Researcher: A phenylalanine surrounded by antibody loops marks the site on our target, a bacterial cupin type-2 domain-containing protein.

The target sequence is: MGNLWQLPDPLPDQEQFDLLLQNSNITLERIVSSGQITPAGEWYDQDRAEWVVLLQGKAEITYDTGELISLNQGDYLLIPARKKHRVTFTSQQPPCIWLALHFS

The starting antibody Fv is: VH: QVQLVQSGAEMKKPGSSVKVSCKASGGSFDDSAFDWVRQAPGQGLEWMGGINLSFDFIKYAEKFQGRLTITADRATNTAYMELSSLRFEDTAIYYCARRSNEPYLSYVLAYWGQGTLVTVSS VL: DIVMTQSPLSLPVTPGEPASISCRSNQSLVRSRGANFLNWYLQRPGQSPQVLIYFASRRLPGVPDRFSGSGSGTDFTLKISRVEAEDVGVYYCMQSLDLPRTFGPGTKVDIK

The predicted pose of the binder on its target:
């Protein structure tokens, strides 16, 4: 049994990634952010689609098309496989708690 | 102070089976994940499979599917692997490793047993 | 399966000198958020492996700062700024992105 709301104290300088469940088809992880963003000029994509929900905090994801997506607590989205994106904002107070499901 | 203590060395004949134990102390056994990694003489590390006790998930590397069985006994806090139909090339040191439950370390094989030498010879 | 390679496979060093070990994967080890799912382990002679570096560049507590990891995507490097006698052993990279977990072939660091 675990609690996604239970965070380390103090929070580290870099995003925290906690593996919750993994098999051949899925990876489920918690991500904790507090002000970290994707460095300017960098973009990420990946082979698997990602369904992600923001459980706490506020965040912003930007696609390489220029589209901005603001996320508040409870908001979720699907990032398709191979879709280039950046995280362009994460709140510090409160820190962001994300639940991410990577799947094929 | 997590510790993993494995069973002792084994001498086995081809075609037989071996069962290696890994007794864990420290931390919560029921919330742990355990991986088995082997190392043939003079060779590198090879991941064989693992068990996640929180979710009763077991995954085997395809190479070992059908020959490898991973189990655990919560009453004794002991993880096991059993490798059947042993061949000469299965001679190796077999390690158990435990995934860390600490933040940032859930993707890491943080705690290792001392290893168990299994020798397969005629 | 993700294939990991390392170079060199053998690295004789003089104590006090730097060492550099390369690791390469046949697939990117980056997911969203830019983290690289790459670990470094050291196996000293006669011992079990121990983890030194996770997420390509983050040292575990208690690992001396002479060890540093770098790289992204498919190319990674472990550096030892000044090799000490206790650093002798075999260094393995491992990807933690997917199952099965896969290791590089190892780099044996030894005193010449």
């Amino acid at each position: 049994m675990g609690n996604l709301w239970q965070l380390p104290d103090p929070l580290p300088d870099q995003e925290q990634f906690d593996l919750l469940l993994q098999n051949s088809n899925i990876t489920l992880e918690r991500i904790v952010s507090s002000g970290q963003i994707t460095p300017a000029g960098e973009w990420y994509d990946q082979d698997r689609a990602e369904w992600v929900v923001l459980l706490q905090g506020k965040a912003e994801i930007t696609y390489d098309t220029g589209e901005l997506i603001s996320l508040n607590q409870g908001d979720y989205l699907l990032i398709p496989a191979r879709k280039k994106h950046r995280v362009t904002f994460t709140s510090q107070q409160p820190p962001c708690i994300w639940l991410a499901l990577h799947f094929s | 102070q997590v510790q993993l203590v494995q069973s002792g060395a084994e001498m086995k004949k081809p075609g037989s089976s071996v069962k290696v134990s890994c007794k864990a102390s420290g931390g919560s056994f029921d919330d742990s994940a355990f991986d088995w990694v082997r190392q043939a003489p003079g060779q590198g590390l090879e991941w064989m499979g693992g068990i996640n006790l929180s979710f009763d998930f077991i995954k085997y590397a395809e190479k070992f599917q059908g020959r490898l069985t991973i189990t655990a006994d919560r009453a004794t806090n002991t993880a096991y692997m059993e490798l059947s139909s042993l061949r000469f090339e299965d001679t190796a040191i077999y390690y158990c490793a435990r995934r860390s439950n600490e933040p940032y370390l859930s993707y890491v094989l943080a705690y290792w047993g001392q290893g168990t030498l299994v020798t397969v010879s005629s | 399966d993700i294939v990991m390679t390392q170079s060199p496979l053998s690295l004789p060093v003089t104590p006090g000198e730097p060492a550099s070990i390369s690791c390469r994967s046949n697939q990117s080890l980056v997911r969203s958020r830019g983290a690289n799912f790459l670990n470094w382990y050291l196996q000293r002679p006669g011992q079990s492996p121990q983890v030194l570096i996770y997420f390509a560049s983050r040292r575990l507590p208690g690992v001396p700062d002479r060890f540093s990891g770098s790289g992204s995507g498919t190319d990674f490097t472990l550096k030892i700024s000044r090799v000490e006698a206790e650093d002798v052993g075999v260094y393995y990279c491992m990807q933690s992105l997917d199952l099965p977990r896969t290791f590089g072939p190892g780099t044996k660091v030894d005193i010449k």

How do they meet?

Modeller: That phenylalanine, F17, lies against CDR-H3, CDR-L1 and CDR-L2, while CDR-H2 and CDR-L3 cover the stretch from L21 to S24. Antibody residues carry H: or L: for the heavy or light chain, target residues have no prefix, and numbering is sequential along each chain. Every structure and every shift in binding here comes from computation, not measurement.

Researcher: What's L:R58D likely to do to binding?

Modeller: Likely diminish it sharply. In CDR-L2, L:R58 rests against Q14 and hydrogen-bonds to both Q14 and the E15 backbone. Aspartate holds no lasting contact, probably because it is too short and cannot donate those bonds. The parent sequence, meaning the best design so far, stays unchanged.

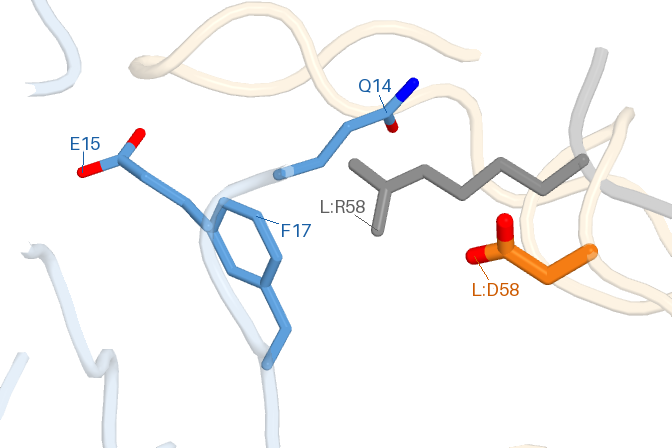
L:R58D is shown with the old side chain gray, the new one orange, and target residues Q14, E15 and F17 blue. Throughout, dashed lines are the polar contacts of just the one model drawn; the text goes by what most predictions agree on, which may be fewer bonds.

Researcher: True or false: combining H:D31N, L:R31T and L:R58N makes the antibody a weaker binder.

Modeller: True, it is predicted to become far weaker. In the parent sequence, H:D31 hydrogen-bonds to the M1 backbone, L:R31 forms a salt bridge with E29 and touches H102, and L:R58 holds Q14 and E15. The variant cannot be placed reliably on the target, and no single replacement can be blamed.

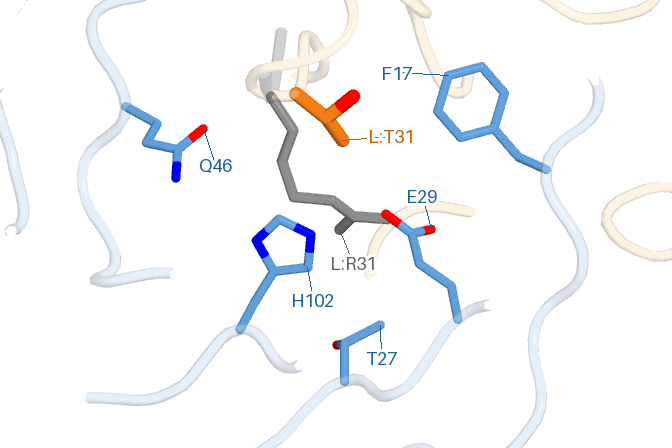
L:R31T is shown with target residues including T27, E29 and H102.

Researcher: Real talk, is L:S32I bad news for binding?

Modeller: Yes, predicted binding suffers badly. This CDR-L1 serine sits against H85, hydrogen-bonds to E50 and uses its backbone to bond with Q46. No trustworthy pose emerges with isoleucine. My inference is that a bulky, branched side chain cannot fit this polar niche.

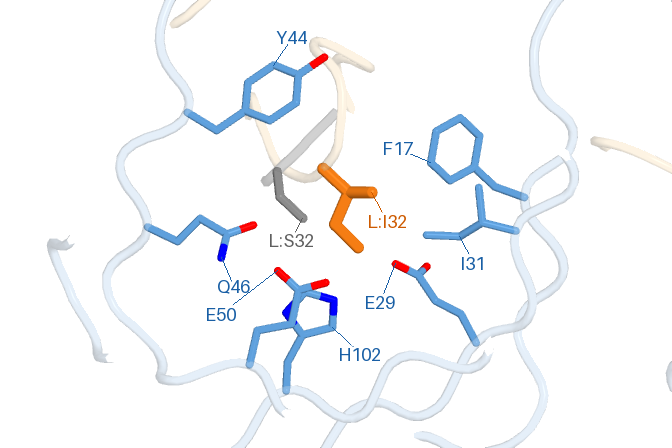
L:S32I is shown with target residues including Y44, Q46 and E50.

Researcher: What's L:S96V likely to do?

Modeller: Likely enhance binding, so it enters the parent sequence. Neither serine nor valine at this CDR-L3 position keeps in touch with the target, so contacts don't explain the gain. Valine might help settle the loop.

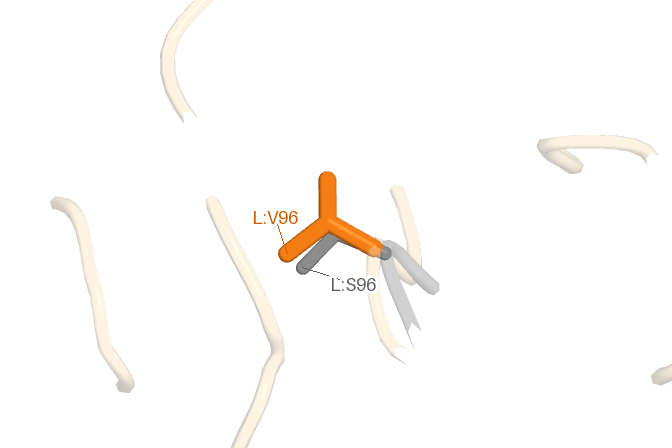
L:S96V is shown, with no target residue near enough to draw.

Researcher: True or false: H:E102Q weakens binding.

Modeller: False; predicted binding barely shifts, and the glutamate stays. Both side chains only graze D18 from CDR-H3, and H:Y104 picks up packing against P12. Removing a negative charge near that aspartate seems to buy nothing.

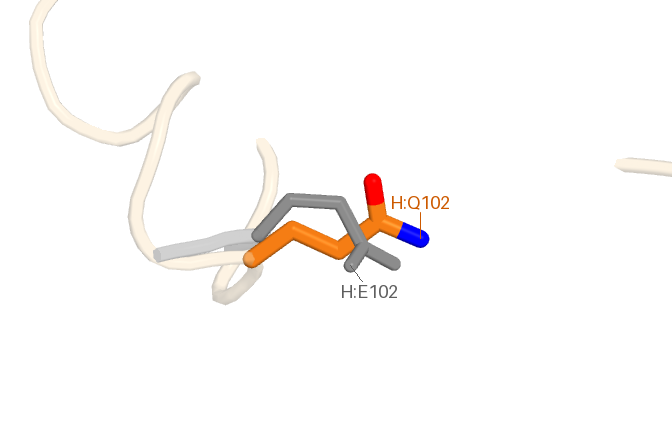
H:E102Q is shown, with no target residue in drawing range.

Researcher: Is L:R31K bad news?

Modeller: No, the prediction is neutral, and arginine stays. Lysine preserves the salt bridge to E29 but gives up the packing against H102. Either long, positive side chain appears to suit this spot beside an acidic residue.

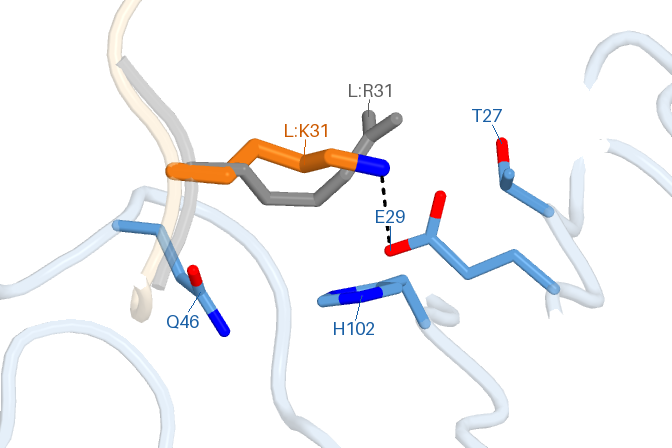
L:R31K is shown with target residues T27, E29, Q46 and H102.

Researcher: What's the likely effect of L:F37Y?

Modeller: Likely stronger binding, and it joins L:S96V in the parent sequence. The CDR-L1 phenylalanine leans on F17, whereas tyrosine lies against E29 and hydrogen-bonds to it. Elsewhere, L:S32 gains a backbone bond to H85 and L:R33 loses its packing against E15. The benefit plausibly comes from offering the E29 carboxylate a hydroxyl while keeping an aromatic ring.

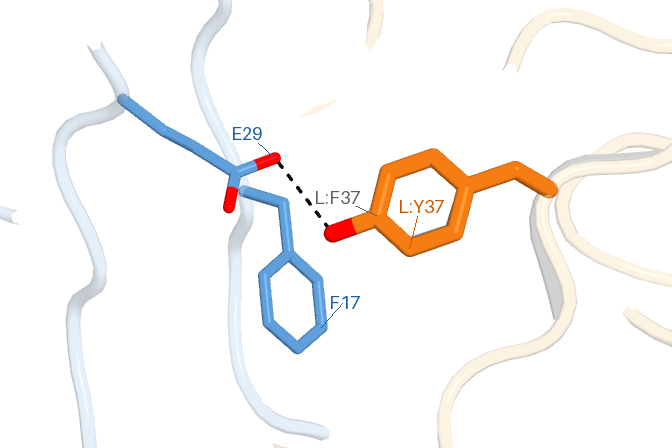
L:F37Y is shown with target residues F17 and E29.

Researcher: True or false: L:Y37G makes a weaker binder.

Modeller: True, much weaker in the prediction, so tyrosine stays. Glycine loses the E29 contacts, and the surrounding loop rearranges its hold. L:V30 leaves Y44, L:R31 leaves H102, and L:S32 trades its Q46 bond for one to E29, although L:R33 gains packing against E15 and Y44. The ring may therefore brace CDR-L1 as well as carry the hydroxyl.

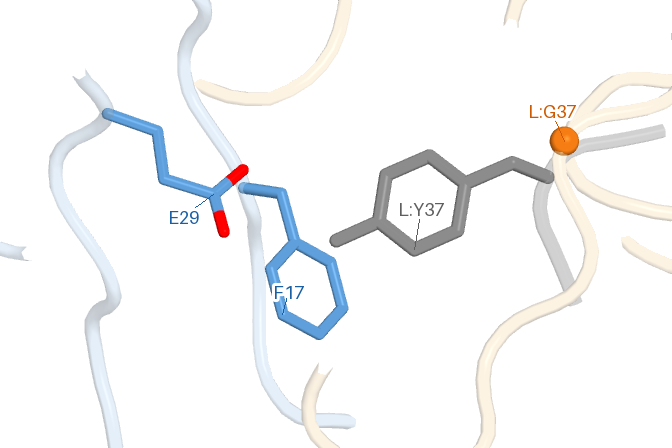
L:Y37G is shown with target residues F17 and E29.

Researcher: Does H:D56G spell trouble for binding?

Modeller: No, it's neutral news in the model, and it isn't kept. Neither residue at this CDR-H2 position engages the target steadily. L:S32 gains packing against H85 and L:R33 a hydrogen bond to S33, without evident benefit.

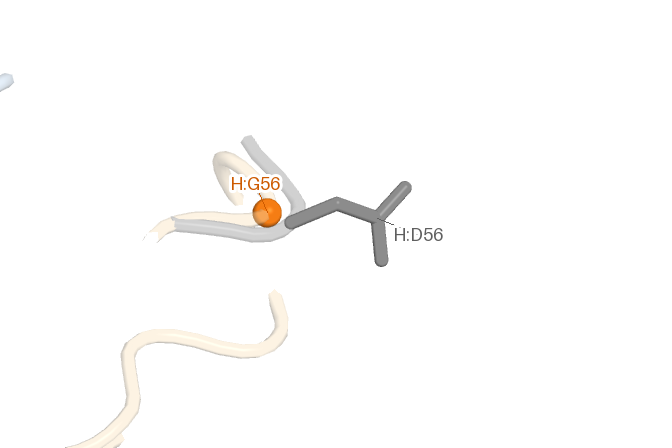
H:D56G is shown, with no target residue close enough to include.

Researcher: What's H:A33T likely to do to binding?

Modeller: Likely nothing, so the parent sequence stands. Alanine makes no persistent target contact from this CDR-H1 position, and threonine's added hydroxyl and methyl find none either. L:V30 loses its contact with Y44 at no apparent cost.

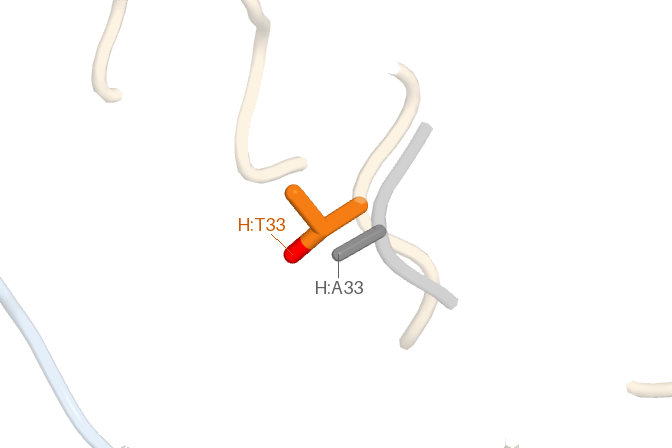
H:A33T is shown, with the target too distant to draw.

Researcher: True or false: H:F57N, L:S32E and L:R33V together weaken binding.

Modeller: True, predicted binding falls steeply, and no dependable pose remains. In the parent sequence, H:F57 covers L21, Q22 and N23, while L:S32 bonds to Q46, H85 and E50. L:R33 pairs with E15 and lies against F17, I31, V87 and W98. Valine lacks that reach and charge, glutamate could repel E50, and asparagine removes an aromatic surface, but this round cannot separate those possibilities.

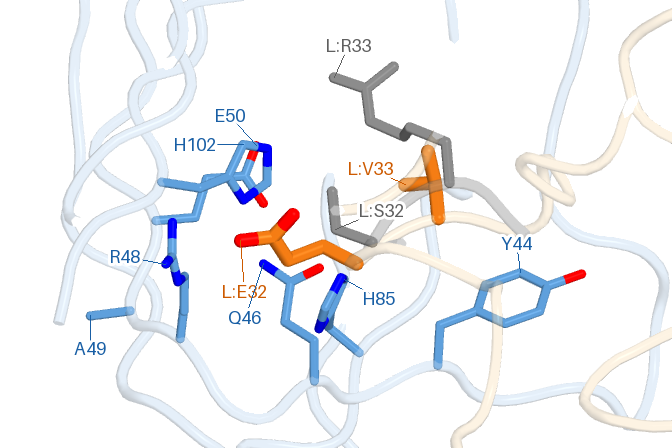
L:R33V and L:S32E are laid onto the earlier design's pose, with target residues including Y44, Q46, E50 and H85.

Researcher: Real talk, is combining H:A33T, H:R99Y and L:L97F bad news?

Modeller: No, good news: predicted binding rises, and all three enter the parent sequence. H:T33 still has no stable target contact, H:Y99 loses the arginine's faint touch on L19, and L:F97 keeps leucine's backbone bond to Q22.

The gains appear elsewhere. H:K59 hydrogen-bonds to S24, and D18 gains a hydrogen bond from H:S106 and packing from H:Y107. Meanwhile, L:V30 leaves Y44 and L:R31 loses its E29 salt bridge. The loops may be seating differently. H:A33T was neutral alone, but that doesn't reveal which replacement, or combination, helps.

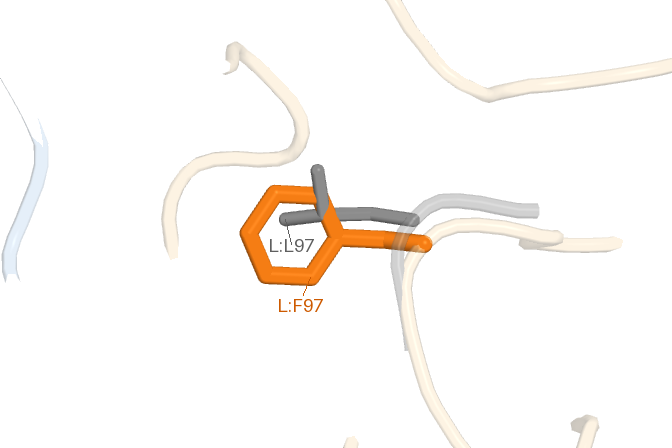
L:L97F is shown, with no target residue near enough to draw.

Researcher: What are L:Y37F, L:R58N and L:D98Q likely to do together?

Modeller: Likely diminish binding greatly, so none is kept. L:F37 returns to F17 and forfeits the hydrogen bond to E29. L:N58 still bonds to Q14 but loses the packing there and the E15 backbone bond. L:Q98 merely brushes Q22, where aspartate had a salt bridge with R48. L:R31 regains its E29 salt bridge, but the polar losses may together outweigh that.

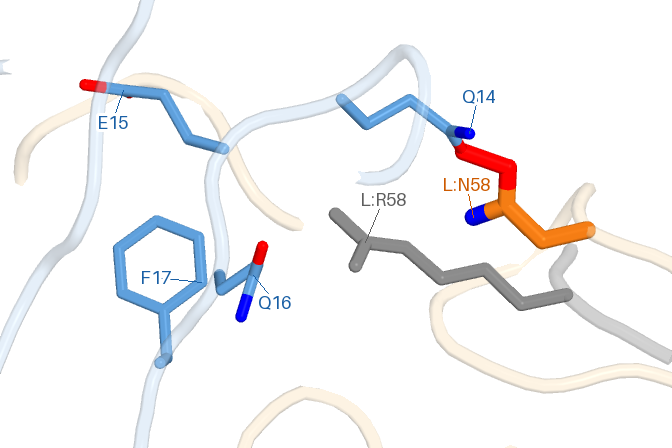
L:R58N is shown with target residues Q14, E15, Q16 and F17.

Researcher: True or false: H:F55W makes the antibody bind more weakly.

Modeller: False; modelled binding hardly moves, and phenylalanine stays. Either ring in CDR-H2 rests on L21, suggesting that the smaller one already covers this hydrophobic patch adequately.

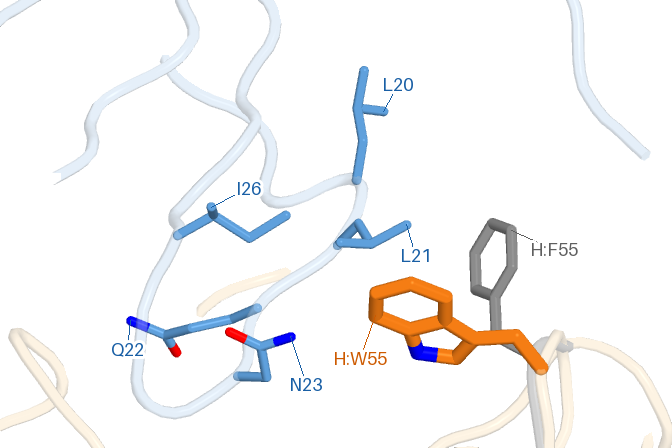
H:F55W is shown with target residues including L20, L21 and Q22.

Researcher: Is the combination of H:F55Y, H:S106Y and L:R58P bad news?

Modeller: Yes, computed binding suffers heavily, and the parent sequence stands. H:Y55 keeps L21 and adds a bond to the Q22 backbone. H:Y106 swaps serine's hydrogen bonds to D18 and the L19 backbone for packing, while L:P58 loses arginine's bonds and scarcely reaches Q14. Losing that arginine fits the L:R58D result, though the bulkier H:Y106 could also contribute.

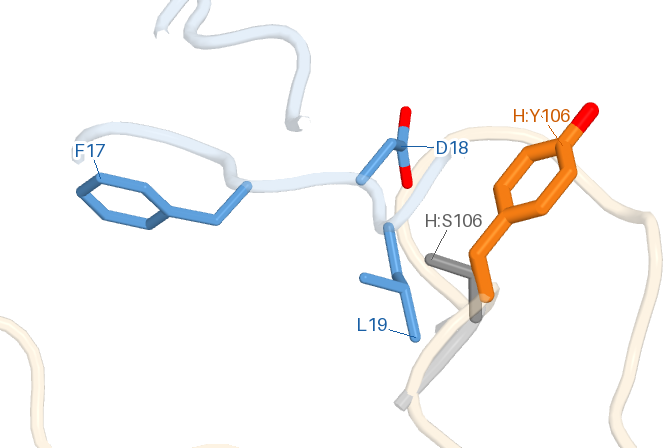
H:S106Y is shown with target residues F17, D18 and L19.

Researcher: What are H:K59L, L:S32G and L:L99I likely to do?

Modeller: Likely nothing overall, so they aren't adopted. H:L59 trades lysine's S24 bond for packing against N23, and L:I99 covers Q22 and N23 as leucine does. L:G32 loses the E50 bond and Q46 packing but keeps its backbone bonds to Q46 and H85. Among other shifts, L:R31 regains its E29 salt bridge and H:D31 releases M1. Smallness may matter more than the hydroxyl at L:S32, though the accompanying changes could mask a cost.

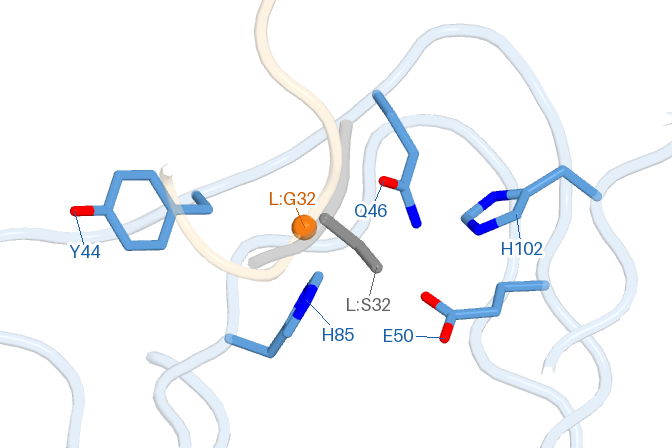
L:S32G is shown with target residues including Q46, E50 and H85.

Researcher: Which design comes out best overall?

Modeller: The one carrying H:A33T, H:R99Y, L:F37Y, L:S96V and L:L97F. It is predicted to bind far better than the starting antibody, with a confidently modelled interface.

Its sequence is: VH: QVQLVQSGAEMKKPGSSVKVSCKASGGSFDDSTFDWVRQAPGQGLEWMGGINLSFDFIKYAEKFQGRLTITADRATNTAYMELSSLRFEDTAIYYCARYSNEPYLSYVLAYWGQGTLVTVSS VL: DIVMTQSPLSLPVTPGEPASISCRSNQSLVRSRGANYLNWYLQRPGQSPQVLIYFASRRLPGVPDRFSGSGSGTDFTLKISRVEAEDVGVYYCMQVFDLPRTFGPGTKVDIK

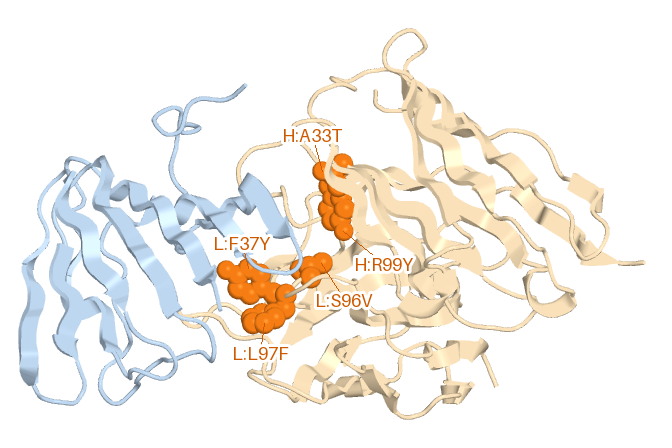
The whole final complex is shown with the target pale blue, the binder pale orange, and side chains that differ from the start as orange spheres.

Researcher: So what does this target want from a binder?

Modeller: The predictions favor packing around F17 with well-placed polar groups nearby. The clearest preferences are in the light chain: L:Y37 for a ring and a hydroxyl directed at E29, L:R58 for a long hydrogen-bond donor reaching Q14 and E15, and a small residue such as L:S32 beside Q46 and H85. L:R31 tolerates lysine, and L:V96 is favored without steady target contact.

The modelled interface also uses L:R33 between E15 and the hydrophobic patch around W98, acidic L:D98 opposite R48, and H:S106 bonded to D18 and L19, though these are only ever replaced alongside other residues. H:Y104 and H:Y107 supply aromatic packing but go untested, and either phenylalanine or tryptophan serves at H:F55 against L21.

The predictions argue against bulk at L:S32, stripping the ring from L:Y37, and short or acidic replacements for L:R58.